Researcher: The binder covers a patch of strands and neighboring loops on a Staphylococcus IrrE N-terminal-like domain-containing protein.

The target sequence is: MYIEERVNKILLQLEEFNIDLNIDDIAKALDIIVVYNDHLSCYTQRKGHDLIYIKYDNSVEMWKTFTHELAHYFLHSTNQHIMPDMFNEKQEHEANKFSLLFRMPKDIIIENELYDERSLTSFFNEDYESARNRLKLLFNQMTGDVIW

The starting minibinder is: QSHRLKRYSRQAAQDLLEAFQAEVNRRIAESDDEEEKEELREFLEDVEDDFAEMFRNNDFEIYV

Backbone model:
Amino acid sequence: MYIEERVNKILLQLEEFNIDLNIDDIAKALDIIVVYNDHLSCYTQRKGHDLIYIKYDNSVEMWKTFTHELAHYFLHSTNQHIMPDMFNEKQEHEANKFSLLFRMPKDIIIENELYDERSLTSFFNEDYESARNRLKLLFNQMTGDVIW
Amino acid sequence: QSHRLKRYSRQAAQDLLEAFQAEVNRRIAESDDEEEKEELREFLEDVEDDFAEMFRNNDFEIYV
Repeated sequence: MYIEERVNKILLQLEEFNIDLNIDDIAKALDIIVVYNDHLSCYTQRKGHDLIYIKYDNSVEMWKTFTHELAHYFLHSTNQHIMPDMFNEKQEHEANKFSLLFRMPKDIIIENELYDERSLTSFFNEDYESARNRLKLLFNQMTGDVIW
Repeated sequence: QSHRLKRYSRQAAQDLLEAFQAEVNRRIAESDDEEEKEELREFLEDVEDDFAEMFRNNDFEIYV
């Protein structure tokens, strides 16, 4: 619930400011420096600057990676944990959940009746595993299994 | 975990530094704001100093 509320608020703000949902336009709007490379993907903050490294891959994978690292920017950059070298397992779980919700928002799924993997992959240009995981989250909410 | 201490080859560390430098220098060249340029130059220097320390120590651990 908390993570989804944050995602929905962020998406509304991006829409309000007419920011297209792609890596470069979002990063520009947030003053995040994106560095494409052949080695790794991560989020880091240094000297008042936010950096997201993205390992080159196909567009679907880079979008998944970007939204995962974007979660660390929004949820974990306040330094609530002293973990200078890594994000902990809880933070990584939260980032994965944020990424799924950000890429496949509940309201759009419901409005367009995208209740199977094929419809999700076609509508959102997502891979099958991501679509399957998104449906698990959606159906858990509908059955009253509040997770958060 | 997407963020953990990782060891990289010297060549990989050099490649990462060069990618970072290229992007920041591109932003400096494109900026019309002198204060922004100076902030970016300071950031560039700070990261370059970190990499220089890794190369001096032969220790290629990058925080991710």

How do they meet?

Modeller: Every structure and binding effect here is computed, not measured. The binder's first helix lies across target Ile33, Val35, Asn37, His39, Leu40 and Leu51. Its second helix reaches target Arg46, Lys47 and His49, while binder Tyr8 and Val64 rest on target Leu40. Each step makes one swap in the parent, the best design so far, and is compared with it.

Researcher: What does Q1G do at the binder's N-terminus?

Modeller: It is predicted to be neutral. Neither glutamine nor glycine holds a lasting target contact, which probably explains the indifference. The parent stays.

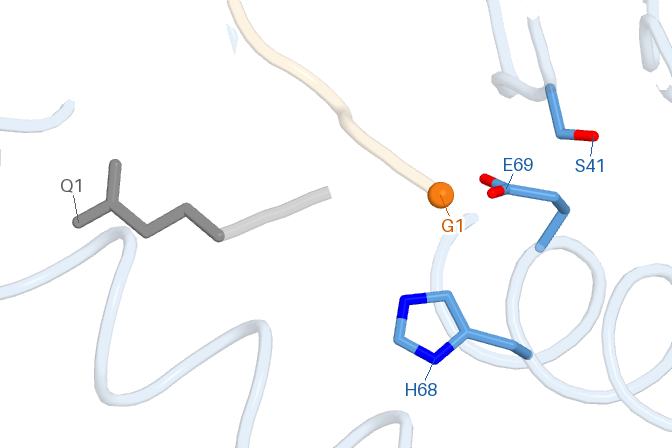
Q1G near target Ser41, His68 and Glu69, with the old binder overlaid on the new pose (old side chain gray, new orange, target residues blue). In every panel, a dashed line is a polar contact in that particular model; the description keeps to bonds found in a majority of the models.

Researcher: And D46L, in the second helix?

Modeller: The swap is predicted to be harmless, but is not kept. Binder Asp46 forms a salt bridge with target Arg46 and leans on Lys47; leucine retains only the Lys47 contact. That bridge appears dispensable.

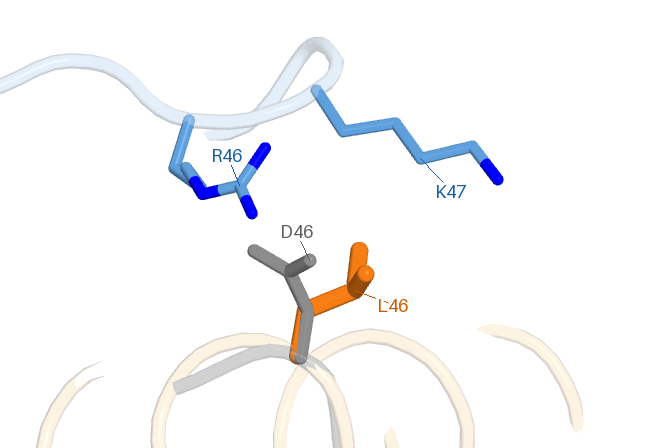
D46L beside target Arg46 and Lys47.

Researcher: What about E39S, in the same helix?

Modeller: It comes out ahead in the prediction and becomes the parent. Glutamate only grazes target His49, whereas serine hydrogen-bonds to it, with backbone involvement too. A short polar side chain probably suits that spacing. Elsewhere, binder His3 gains contacts with target Phe87 and Asn88, and binder Leu16 a backbone hydrogen bond with target Tyr53.

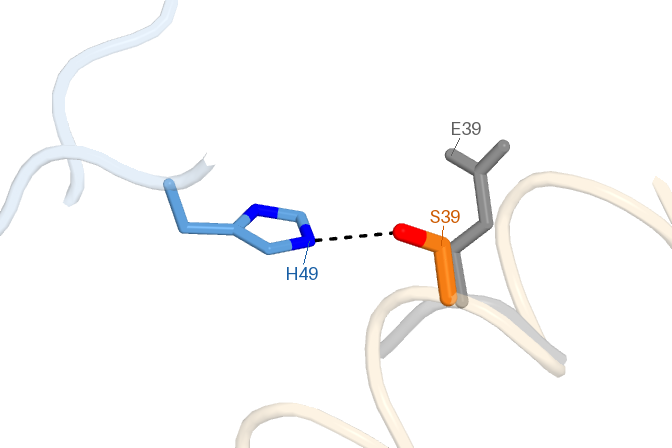
E39S beside target His49.

Researcher: How does F20I fare, in the first helix?

Modeller: The predicted effect is strongly negative, so Phe20 stays. The ring rests against target Leu51, while isoleucine meets Val35 and Tyr53 instead. Although still hydrophobic, isoleucine is shorter and branches near the backbone, so it may lack the reach this site needs.

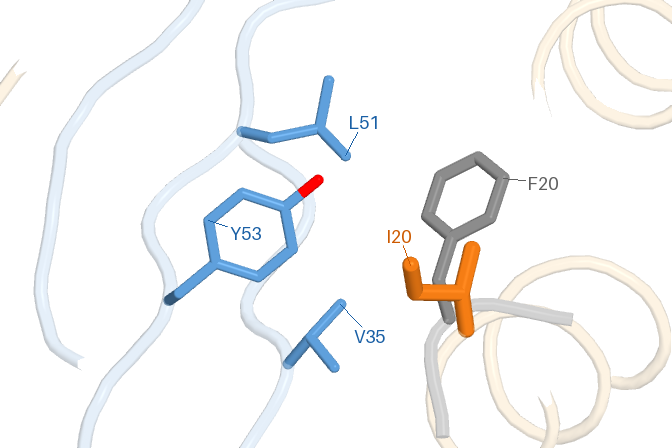
F20I among target Val35, Leu51 and Tyr53.

Researcher: And L16W, a turn earlier?

Modeller: It is computed to be very unfavorable and is dropped. Leucine nestles among target Asn37, His39, Leu40 and Tyr53. Tryptophan still touches Leu40 and Tyr53 but loses the others, along with the backbone hydrogen bond to Tyr53. Its double ring is probably too bulky.

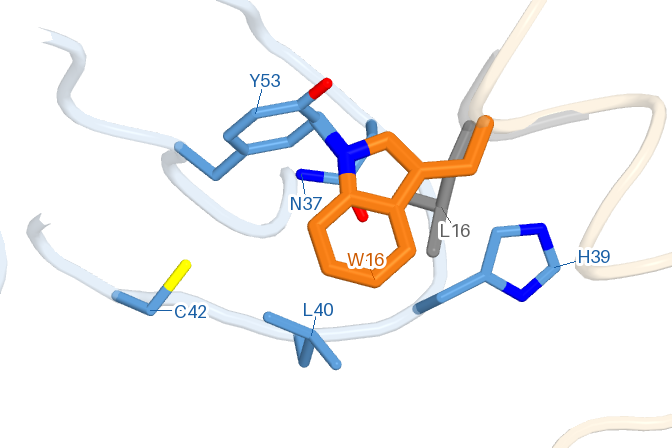
L16W with target Asn37, His39, Leu40, Cys42 and Tyr53.

Researcher: What happens with D50G, in the second helix?

Modeller: It comes out level in the prediction, leaving the parent unchanged. Aspartate's salt bridge to target Arg46 disappears, and glycine merely brushes target Ile82. Binder Asp46 remains, so one acidic partner for that arginine may be enough.

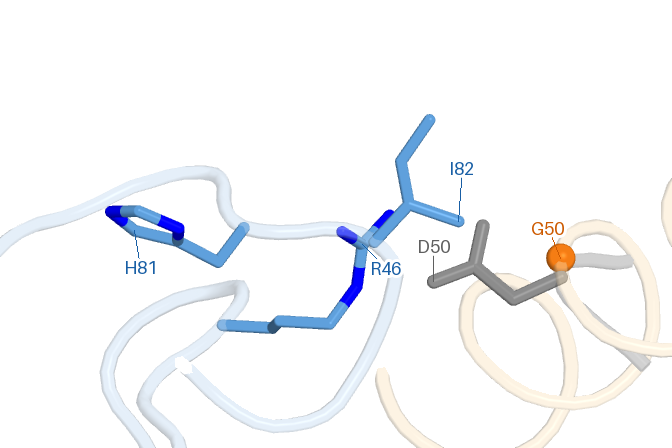
D50G near target Arg46, His81 and Ile82.

Researcher: What does L16Y do in the first helix?

Modeller: It is predicted to be highly deleterious, and Leu16 stays. No reliable placement of the binder emerges, so there are no new contacts to compare with leucine's. Together with tryptophan, this suggests that the site accommodates large aromatic rings poorly.

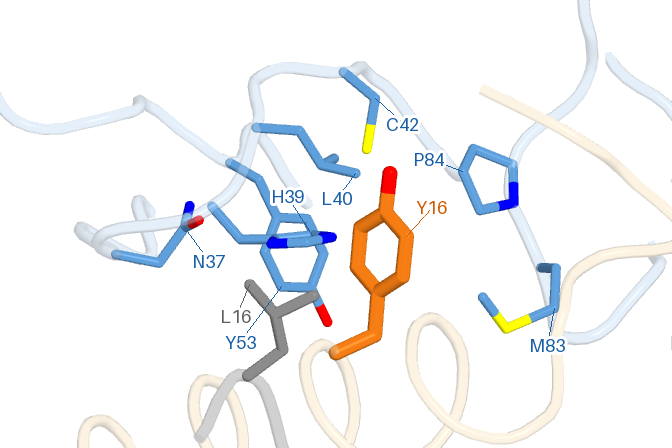
L16Y with target Asn37, His39, Leu40, Tyr53 and nearby residues.

Researcher: And I62M, in the binder's second strand?

Modeller: That comes out behind in the prediction and is discarded. Isoleucine touches target Leu40 and Pro84, methionine only Leu40. The contact of binder His3 with target Asn88 also goes, as does binder Leu16's backbone hydrogen bond. A flexible chain may brace this spot less well.

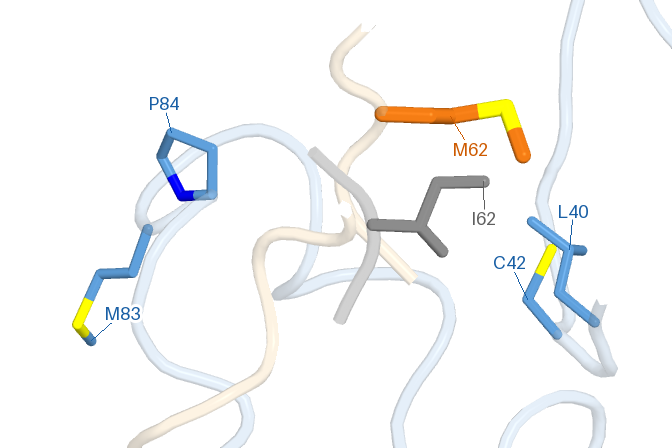
I62M among target Leu40, Cys42, Met83 and Pro84.

Researcher: What about I62F?

Modeller: Phenylalanine is predicted to be beneficial and is carried forward. Like methionine, it keeps target Leu40 and loses Pro84, and some contacts elsewhere lapse, so contacts alone do not explain the difference. A rigid ring may fill the space better.

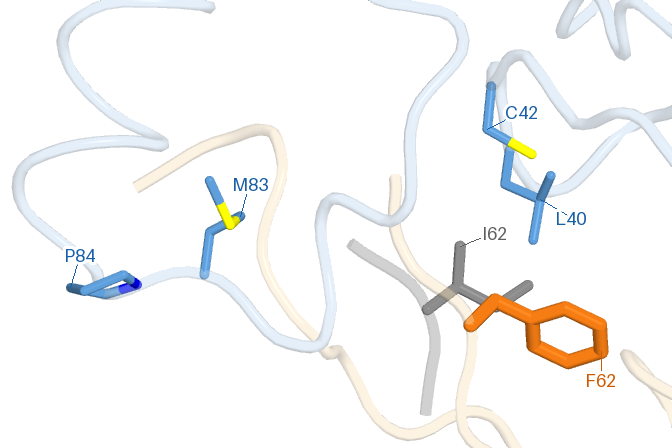
I62F among target Leu40, Cys42, Met83 and Pro84.

Researcher: How about H3R, in the N-terminal loop?

Modeller: The predicted effect is negligible, so His3 remains. In this parent, histidine hydrogen-bonds to target Glu92. Arginine forms a salt bridge there, hydrogen-bonds to target Gln80 and touches His72 and Asn88. The cost of ordering a long side chain on a loop may cancel those gains.

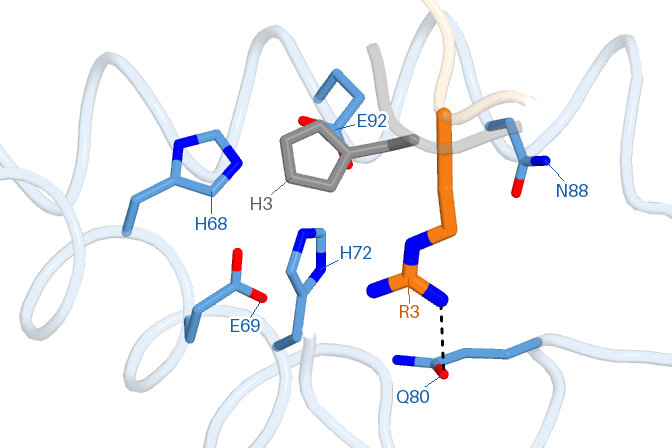
H3R with target His72, Gln80, Asn88, Glu92 and nearby residues.

Researcher: And R27W, in the first helix?

Modeller: It falls far behind in the prediction and is not kept. Arginine lies against target Ile33. With tryptophan, the binder adopts a different pose, where the ring hydrogen-bonds to target Glu117 and touches Arg132, Leu135 and Lys136. It may fit poorly at the original site.

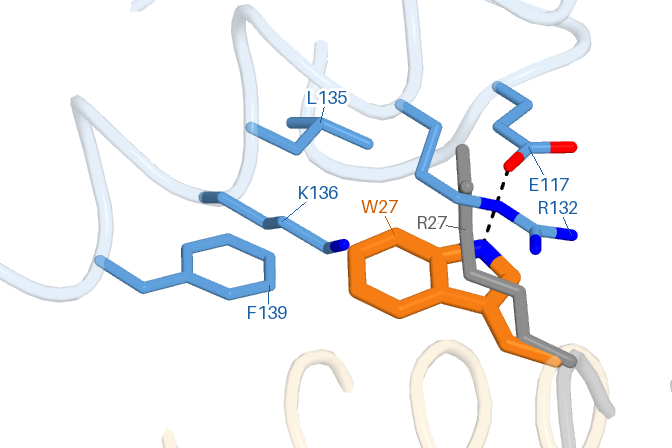
R27W near target Glu117, Arg132, Leu135 and Lys136, with the old binder overlaid on the new pose.

Researcher: What does E23F do, a turn earlier?

Modeller: It is predicted to be very harmful, so Glu23 stays. Glutamate rests on target Val35, and phenylalanine adds Ile33. But the binder shifts, and its Ala12, Leu16 and Arg27 lose target His39, Asn37 and Ile33, respectively. The extra bulk seems to unseat the helix.

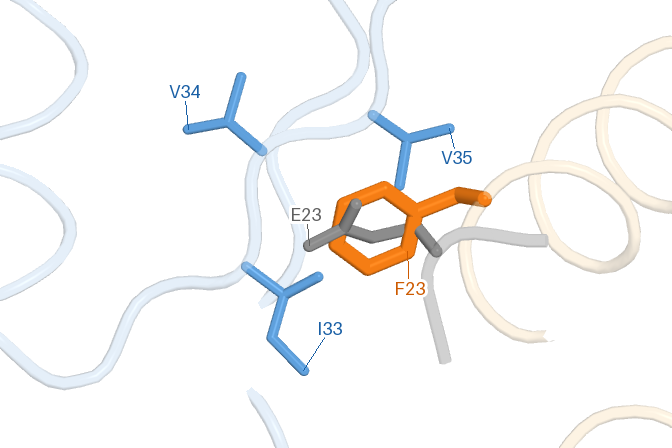
E23F beside target Ile33, Val34 and Val35.

Researcher: And F20M, in the same helix?

Modeller: This step is computed to be neutral, and the parent stands. Phenylalanine's contact with target Leu51 gives way to light touches on Val35, Leu51 and Tyr53. Being long and unbranched, methionine may adapt where isoleucine cannot.

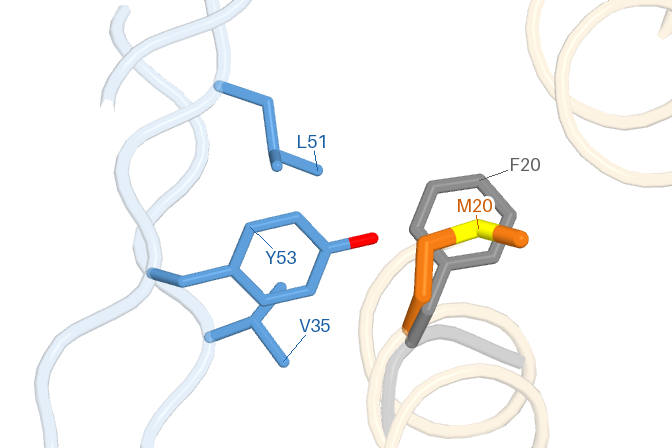
F20M among target Val35, Leu51 and Tyr53.

Researcher: What about Y8N, in the loop before that helix?

Modeller: Its predicted effect is sharply negative, and Tyr8 is retained. Tyrosine lies on target Leu40, whereas asparagine finds no stable partner. The binder shifts, its Val64 moving from target Leu40 to Cys42. The ring probably anchors this end with a surface that a small amide cannot supply.

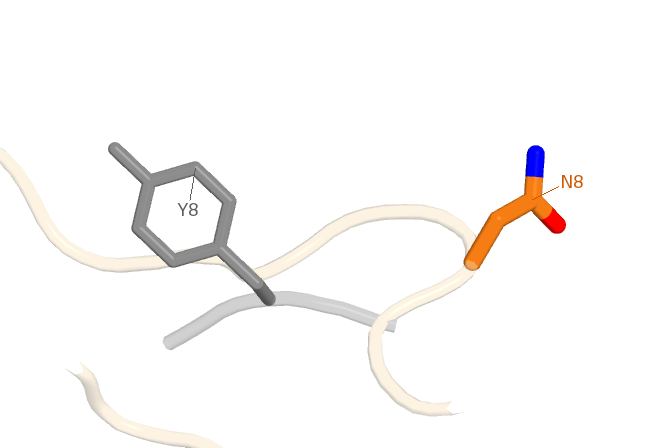
Y8N with the old binder overlaid on the new pose and no target residue near enough to draw.

Researcher: How does Y63I fare, in the second strand?

Modeller: It is predicted to be neutral and is not adopted. Tyrosine in this parent only skims target Cys42, as does isoleucine, so little seems to depend on the ring.

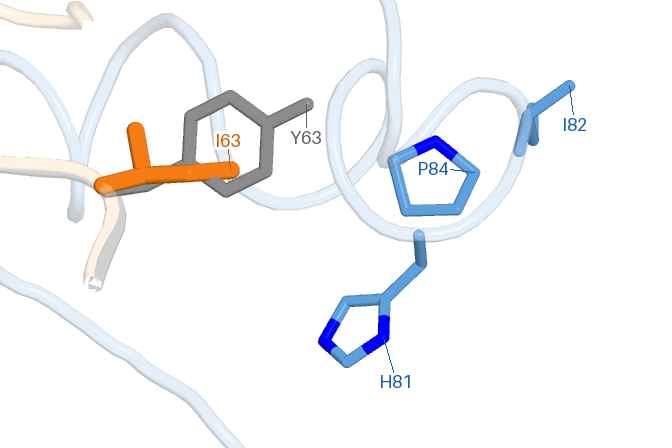
Y63I near target His81, Ile82 and Pro84.

Researcher: And F43L, in the second helix?

Modeller: Leucine is computed to be favorable and joins the parent. It keeps phenylalanine's contacts with target Arg46, His49 and Leu51 but gives up Ile33, while binder Phe20 gains target Val35. The smaller side chain may let the helices settle more comfortably against the strands.

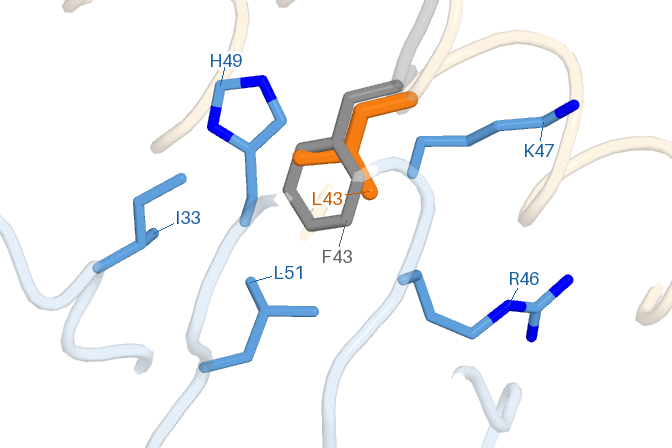
F43L with target Ile33, Arg46, Lys47, His49 and Leu51.

Researcher: Which design is best overall?

Modeller: The one carrying E39S, F43L and I62F, which comes out far ahead of the start in the prediction and has a confidently modelled interface.

Its sequence is: QSHRLKRYSRQAAQDLLEAFQAEVNRRIAESDDEEEKESLRELLEDVEDDFAEMFRNNDFEFYV

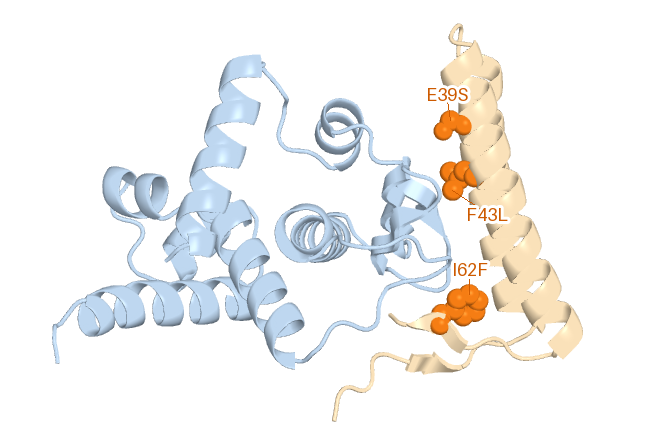
The whole final complex, target pale blue and binder pale orange, with side chains that differ from the start as orange spheres.

Researcher: What does this target want from a binder?

Modeller: The predictions favor well-fitted hydrophobic side chains over target Leu40, Val35 and Leu51. On the binder, that means aromatic rings at 8 and 62, leucine at 16 and 43, and phenylalanine or methionine at 20. They also favor a small hydrogen-bonding residue at 39, facing target His49. Binder Ala12 and Asp15 meet target His39, though no swap tests them.

Binder positions 1, 3 and 63 look tolerant, and either salt bridge to target Arg46 can go individually at little predicted cost. The predictions disfavor large rings at binder positions 16, 23 and 27, isoleucine at 20, methionine at 62 and asparagine at 8. Keeping the first helix seated appears to matter more than adding contacts.